The target was general secretion pathway protein GspG from unclassified Acidobacteriota, possibly a single domain of it.

Target sequence: MLRSTPRLILSFFISTALIGCCQLSPTRAKEDVLRQDLKTLRDEIDNYTRDKEKRPTSLQDLVDSGYLRKIPKDPFTGSADTWRIEDADRPISLDETEPGISNVHSGSNRVGTDGTRYSTW

Starting nanobody (VHH), numbered sequentially along the chain: EVQLVESGGGQVETGGSLRLSCQASGSSGPIEGYAWFRQRPGKEREFVATIPVEVGSTTYGSSVKGRFTISRDNAKSTVYLQMNSLKPEDTAVYYCYAETPSGNSWGQGTQVTVSS

Predicted complex (target, then binder):
Amino acid sequence: MLRSTPRLILSFFISTALIGCCQLSPTRAKEDVLRQDLKTLRDEIDNYTRDKEKRPTSLQDLVDSGYLRKIPKDPFTGSADTWRIEDADRPISLDETEPGISNVHSGSNRVGTDGTRYSTW
Amino acid sequence: EVQLVESGGGQVETGGSLRLSCQASGSSGPIEGYAWFRQRPGKEREFVATIPVEVGSTTYGSSVKGRFTISRDNAKSTVYLQMNSLKPEDTAVYYCYAETPSGNSWGQGTQVTVSS
Repeated sequence: MLRSTPRLILSFFISTALIGCCQLSPTRAKEDVLRQDLKTLRDEIDNYTRDKEKRPTSLQDLVDSGYLRKIPKDPFTGSADTWRIEDADRPISLDETEPGISNVHSGSNRVGTDGTRYSTW
Repeated sequence: EVQLVESGGGQVETGGSLRLSCQASGSSGPIEGYAWFRQRPGKEREFVATIPVEVGSTTYGSSVKGRFTISRDNAKSTVYLQMNSLKPEDTAVYYCYAETPSGNSWGQGTQVTVSS
């Protein structure tokens, strides 16, 4: 059994170093969430489309069909109903009247840390 | 925080036109962009149009592209939505939305009803 508690001196030095070294920007954290949400939404749009042989007509279709538990909140708008839907140019088949969703974008026009607007990601 | 007040909603016949206005007020920093969203009966809120204040271009939802035009008047801190060739499926509550560096603001909504 290691009794390493003179070791408290070492803990103090480690704690001090960590405090000064690692602080993530809240904006960068939100950007990571946005990237992950976009990937998830796009992947499930693709999965739904492949399985159903038609595109979803709303993001709610993904939830209703069990592809998502819930529509994630856009981290920059704070809402799940501000996603910008991009419809396909045409329906997948002749017996579909609506094109359906092919892509999704952030509802925010803010400029990100890389100089591009979130709505273009 | 920015306060947004919509106006110009009402009832109009199919094929008609309507112009929505949204006045921004308050002091929370410069507005970076405006958008319009709508919620049709029984549906979730959906994107209609957006306009950045400085750099960027307008973008429209596919169901309104070619019929609706978003514009703004910086001197009046006002954003507009010109709605032409209206259809019954355009019936919805229309919401103004504004972005600032510190947060986002929504208007209370204005009802648009398109009768056949």

The structures and effects described here came from a prediction model, not from measurement, and real binding may differ.

Evaluated G33S in CDR1, where Gly33 had no stable contact with the target. This mutant was predicted to bind more strongly than the starting design and became the parent. Ser33 rested against target Asn109, although binder Asn104 lost its hydrogen bond to target Arg110. The small side chain probably filled space that glycine had left empty.

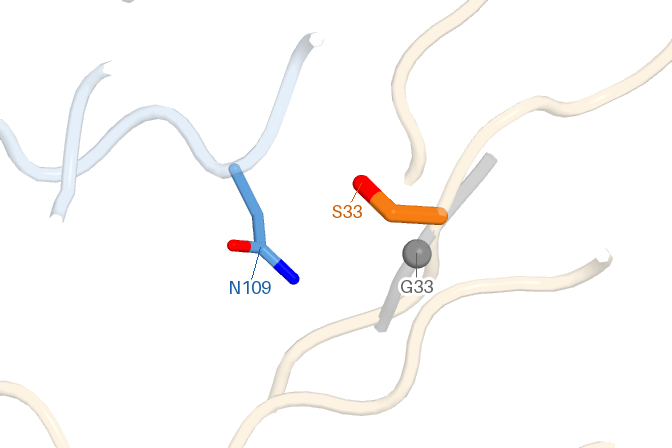
G33S beside target Asn109, with the old side chain in gray, the new one in orange and the target's residues in blue. Each close-up shows one of several predicted models, with close polar atoms joined by dashes; the discussion ignores those that don't recur across predictions.

T100R replaced a CDR3 threonine whose side chain only grazed target Arg110. The predicted consequence was strengthened binding, and the substitution was kept. Arg100 also just grazed that residue, while binder Ser33 gained a hydrogen bond to target Asn109. Any benefit may have been indirect, since the arginine's own contacts did not explain it.

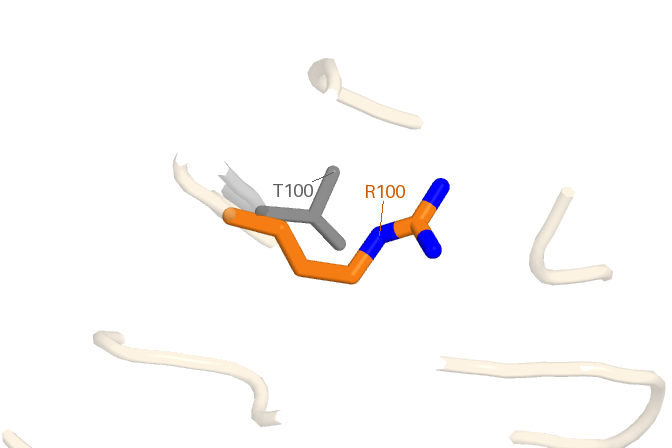
T100R, with no target residue close enough to be drawn.

S33D/R100Y changed both the serine hydrogen-bonded to target Asn109 and the arginine at the fringe of target Arg110. The pair was predicted to be highly detrimental to binding relative to the parent. Asp33 still bonded to and lay against Asn109, and Tyr100 remained peripheral, but binder Thr50 and Thr59 lost their hydrogen bonds to target Asn109 and Arg84, respectively. The added charge or the ring may have unsettled the neighboring contacts; their effects could not be separated.

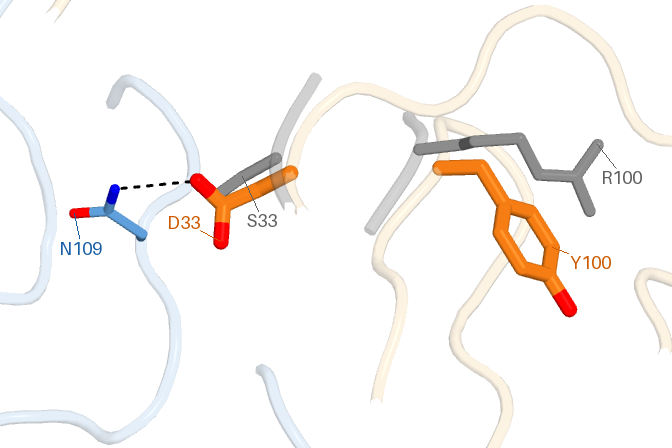
S33D/R100Y, shown with target Asn109.

Y97M altered a CDR3 tyrosine in light contact with target Phe76, Thr77 and Gly107. It was computed to be unfavorable for binding. Met97 retained only the faint contact with Gly107. The broad, rigid ring may have supported this part of the interface better than a flexible chain could.

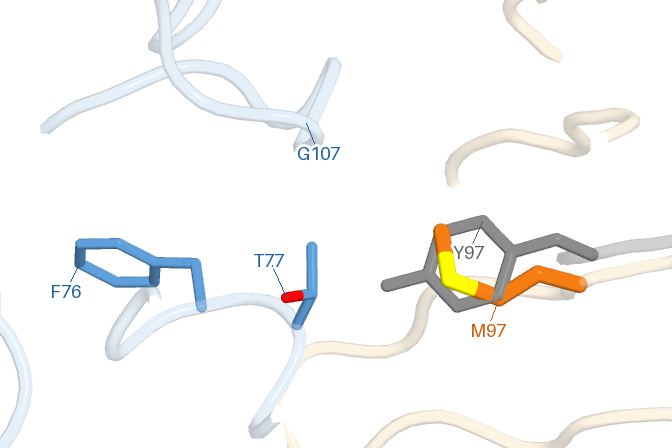
Y97M near target Phe76, Thr77 and Gly107.

E32I removed a CDR1 glutamate that formed a salt bridge with target Arg110. With it in place, the binder was predicted to underperform the parent by a wide margin. Ile32 lay against target Asn109 and Arg110, binder Ser33 settled against Asn109, and binder Glu99 took over the salt bridge. However, binder Arg45 lost its salt bridge to target Asp81, Pro52 its contact with target Arg117, and Thr59 its hydrogen bond to target Arg84. Accommodating isoleucine seemed to cost more across the interface than it gained locally.

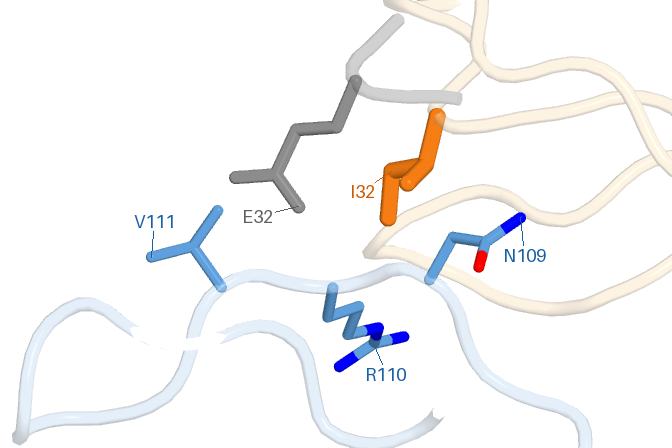
E32I among target Asn109, Arg110 and Val111.

Evaluated S33P, at the serine that hydrogen-bonded to target Asn109. This binder was expected to bind far more weakly than the parent. The model could not place it reliably on the target. Proline lacks the hydroxyl and restricts the backbone, either of which could have disturbed CDR1.

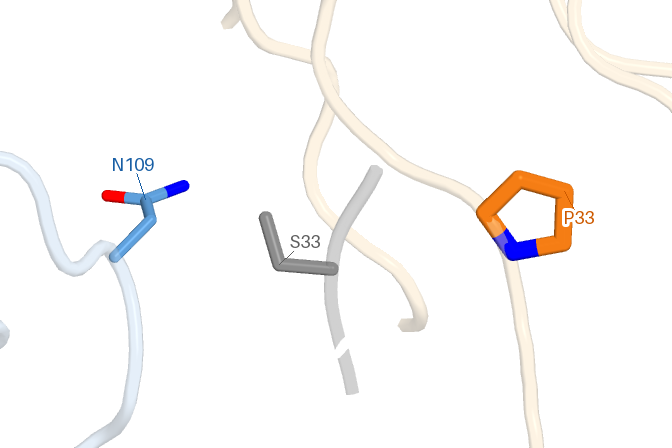
S33P laid onto the parent's pose, with target Asn109.

Y97N returned to the tyrosine that brushed target Phe76, Thr77 and Gly107. The modelled consequence was greatly weakened binding. No dependable binding arrangement emerged. Together with the methionine mutant, this suggested that the bulk of Tyr97 mattered more than its light contacts implied, perhaps as support for CDR3.

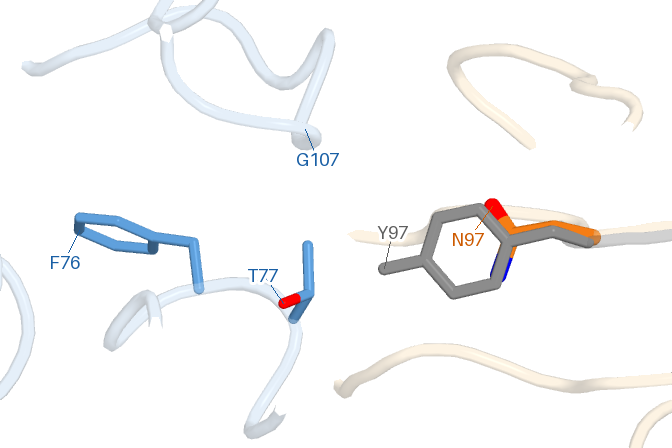
Y97N, shown with target Phe76, Thr77 and Gly107.

S33Q put a longer polar side chain in place of the serine bonded to target Asn109. Relative to the parent, it was predicted to be severely detrimental to binding. The position of this mutant on the target was uncertain. Glutamine can form hydrogen bonds too, but was probably too long for a site that suited serine.

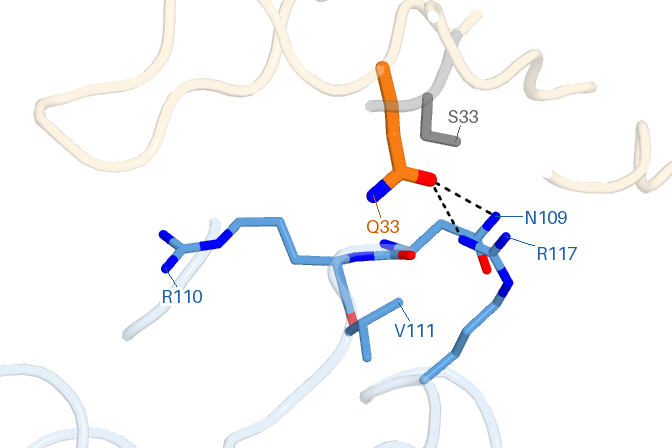
S33Q with target Asn109, Arg110, Val111 and Arg117.

P52I exchanged a CDR2 proline that rested against target Arg117. It was predicted to be favorable for binding and was carried forward. Ile52 contacted both Arg117 and target Asn109. Binder Ser33 gained close contact with Asn109, as did binder Ser62 with target Asp87, and the salt bridge to target Arg110 passed from binder Glu32 to Glu99. Binder Thr59 lost its hydrogen bond to target Arg84. Isoleucine likely helped by spanning the space between Asn109 and the aliphatic stem of Arg117.

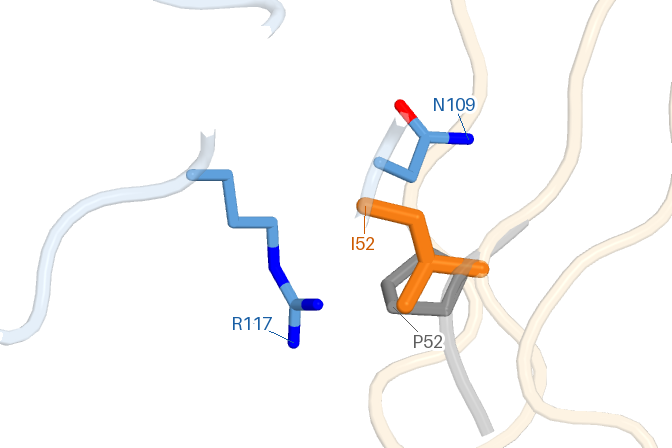
P52I beside target Asn109 and Arg117.

E32V/P101N changed a CDR1 glutamate and a CDR3 proline, both only marginally in contact with target Arg110 in this parent. With the pair in place, the binder was predicted to outperform the parent, and both substitutions were retained. Val32 lay against target Asn109 and Arg110, and the backbone of Asn101 hydrogen-bonded to Arg110. That arginine lost its salt bridge with binder Glu99 and its hydrogen bonds with binder Asn104 and the Arg100 backbone. Nonpolar contact and a freer backbone may have outweighed these losses, though neither substitution was tested alone.

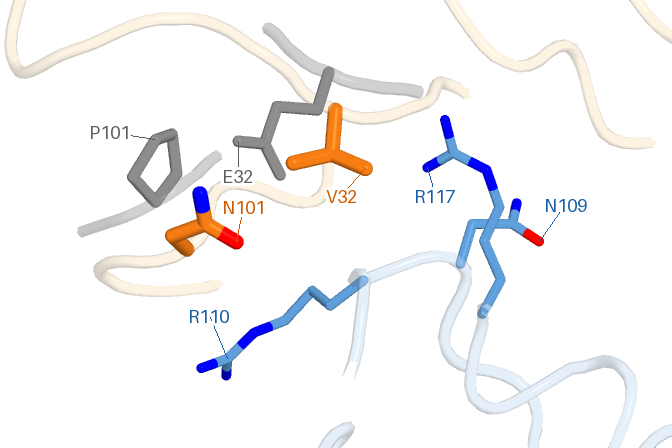
E32V/P101N with target Asn109, Arg110 and Arg117.

Evaluated I52F, at the isoleucine lying against target Asn109 and Arg117. This mutant was predicted to bind much more weakly than the parent. Phe52 touched the same residues, but framework Glu44 came close to the like-charged target Asp81. The larger ring may have nudged the binder into a less comfortable position, although the local contacts showed no clear cause.

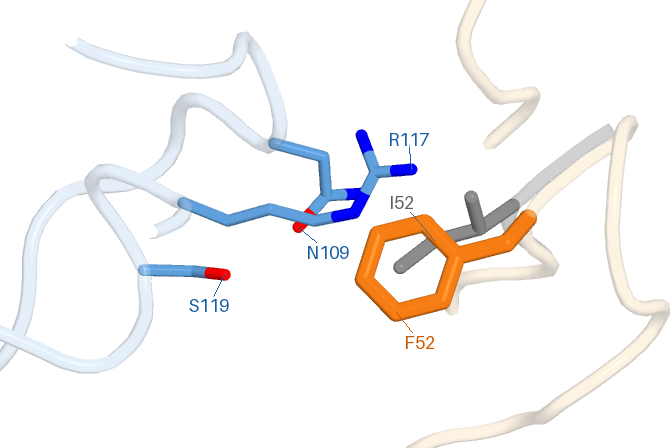
I52F near target Asn109, Arg117 and Ser119.

N101L replaced the CDR3 asparagine whose backbone bonded to target Arg110. The computed consequence was weakened binding. Leu101 only skimmed Arg110, and binder Arg45 lost its salt bridge to target Asp81. Because the missing hydrogen bond had come from the backbone, leucine probably acted by changing how the loop sat.

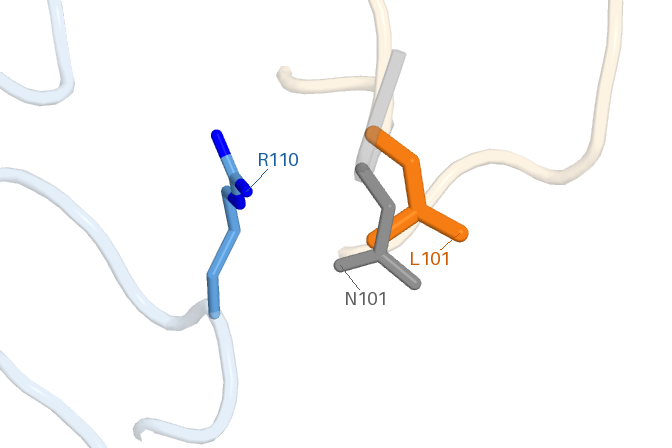
N101L beside target Arg110.

E54G/N101L combined that substitution with removal of the CDR2 glutamate that formed a salt bridge with target Arg117. The pair was expected to be strongly detrimental to binding relative to the parent. Neither new residue held a lasting contact, and the binder shifted on the target. The salt bridge from binder Arg45 to target Asp81 disappeared, as did the hydrogen bond from binder Asn104 to the target Phe76 backbone. The larger drop than with N101L alone suggested that Glu54 helped anchor the binder.

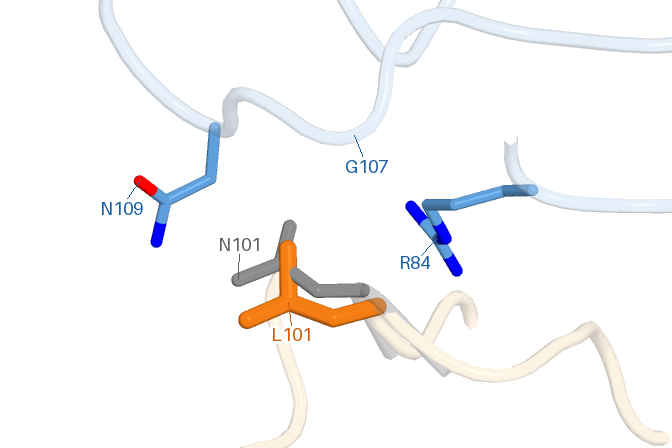
N101L in the E54G/N101L mutant, with the parent laid onto the new pose and target Arg84, Gly107 and Asn109 drawn.

E99T shortened a CDR3 glutamate that hydrogen-bonded to target Ser108 and the Asn109 backbone and lay against Ser108 and Arg110. It was predicted to be very unfavorable for binding. The model found no trustworthy placement for the mutant. Threonine presumably lacked the reach and the carboxylate needed to hold this target loop.

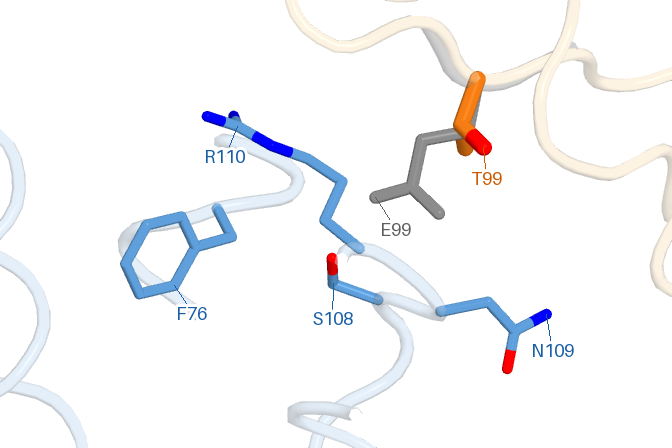
E99T laid onto the parent's pose, with target Phe76, Ser108, Asn109 and Arg110.

V32A trimmed the CDR1 valine that rested on target Asn109 and Arg110. With it in place, the binder was computed to fall far short of the parent. Ala32 kept no consistent contact, and a restored salt bridge between binder Glu99 and Arg110 did not compensate. A methyl group was probably too small to reach the loop.

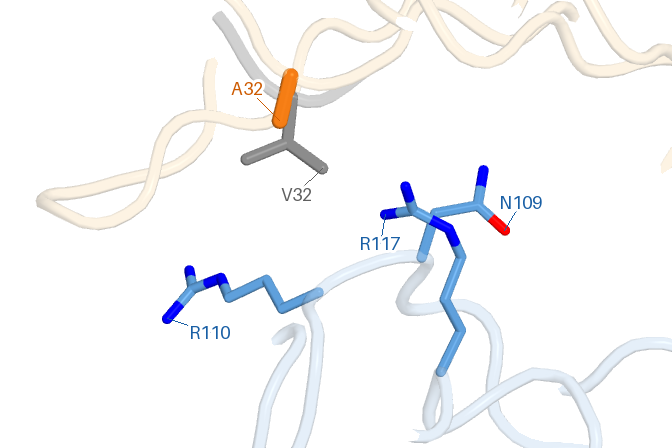
V32A with target Asn109, Arg110 and Arg117.

Evaluated N104F in CDR3, where the asparagine hydrogen-bonded to the backbone of target Phe76. This binder was predicted to bind more weakly than the parent. Phe104 leaned on target Thr77 instead, and binder Val32 lost contact with target Arg110. The exposed target backbone appeared to be better served by a polar amide than by a ring unable to supply that bond.

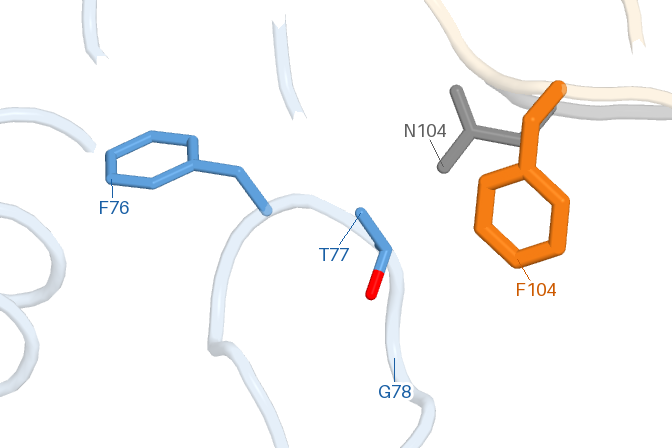
N104F near target Phe76, Thr77 and Gly78.

S33T/Y97T changed the serine that bonded to and lay against target Asn109, along with the tyrosine that now just brushed target Thr77. The predicted consequence was sharply weakened binding. The mutant could not be docked with any certainty. Loss of the tyrosine might have been enough, given the earlier substitutions there, so the effect of threonine at position 33 remained unresolved.

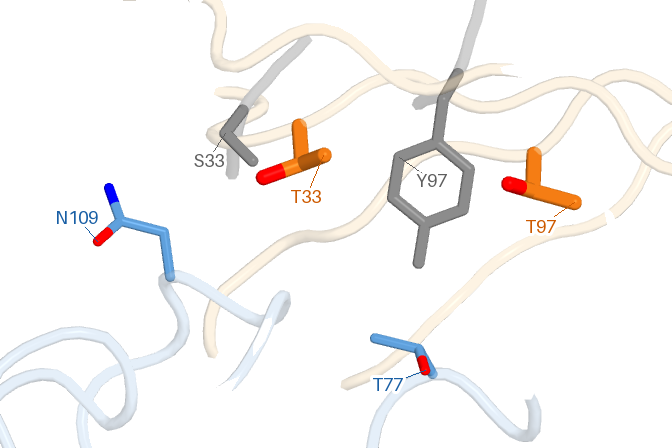
S33T/Y97T with target Thr77 and Asn109.

V32I added a methylene group to the valine contacting target Asn109 and Arg110. It was modelled as detrimental to binding relative to the parent. Ile32 kept both contacts, but binder Arg45 lost its salt bridge to target Asp81, as it had with E32I. The extra bulk may have tilted the binder enough to open this distant pair.

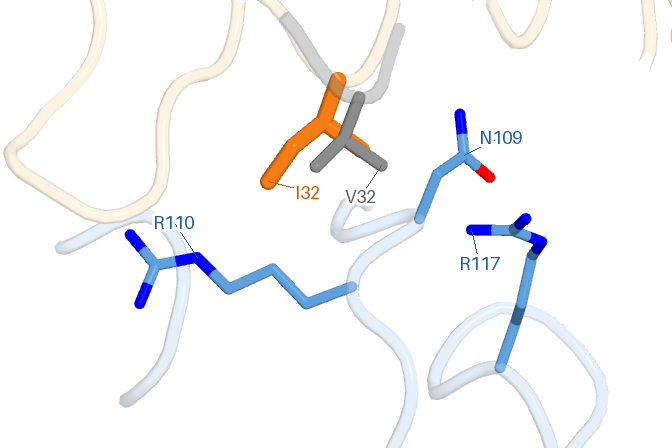
V32I beside target Asn109, Arg110 and Arg117.

V32L/E99Y replaced the valine lying on target Asn109 and Arg110 and the glutamate bonded to target Ser108 and the Asn109 backbone. The pair was predicted to be unfavorable for binding. The binder adopted a different pose, with Leu32 against target Asp81, and Tyr99 against target Ser58, Ile85 and Ile101 and hydrogen-bonded to the target Leu59 backbone. The larger side chains probably no longer suited the original site, though neither could be singled out.

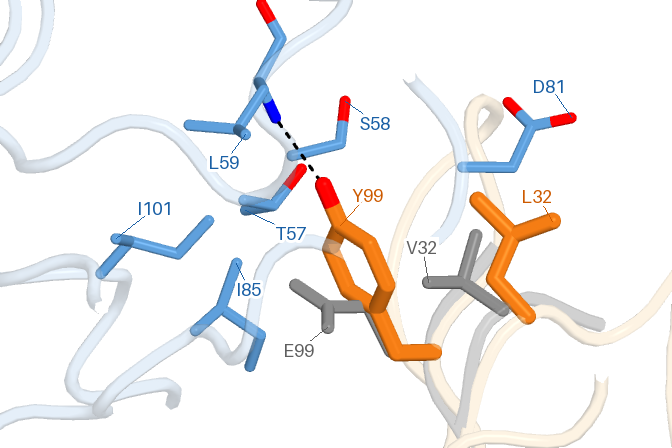
V32L/E99Y, with the parent laid onto the new pose and target Thr57, Ser58, Leu59, Asp81, Ile85 and Ile101 drawn.

The best design overall carried E32V/G33S/P52I/T100R/P101N. It was predicted to bind far better than the starting nanobody, and its interface was modelled with confidence.

Final sequence: EVQLVESGGGQVETGGSLRLSCQASGSSGPIVSYAWFRQRPGKEREFVATIIVEVGSTTYGSSVKGRFTISRDNAKSTVYLQMNSLKPEDTAVYYCYAERNSGNSWGQGTQVTVSS

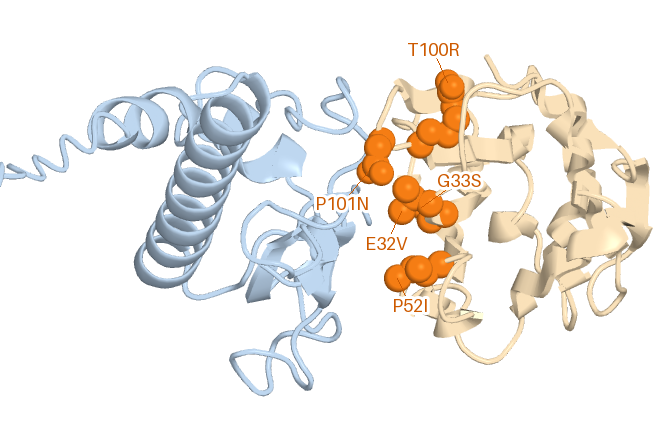
The whole final complex, with the target in pale blue, the binder in pale orange and the side chains that differ from the start as orange spheres.

The predictions favored a binder that closely surrounded the target's Ser108, Asn109 and Arg110 loop. On the binder, this meant a compact nonpolar valine at 32, a small hydrogen-bonding serine at 33, and an aliphatic isoleucine at 52 reaching target Asn109 and Arg117. Glutamates were preferred at 99, to bond with the loop, and at 54, to pair with target Arg117. Asparagine suited 101, whose backbone met target Arg110, and 104, which bonded to the target Phe76 backbone. Tyr97 and Arg100 were favored despite having little direct contact.

The rest of the modelled interface used binder residues that were never varied: Phe37 and Trp106 on target Thr82, Phe47 and Thr50 on target Arg84, Thr50 also bonding to target Asn109, Ser62 on target Asp87, and Arg45 paired with target Asp81. That salt bridge was lost in several mutants predicted to bind more weakly. The predictions argued against going smaller or larger than valine at binder position 32, proline or a long side chain at 33, an aromatic ring at 52 or 104, leucine at 101, and giving up Tyr97 or Glu99.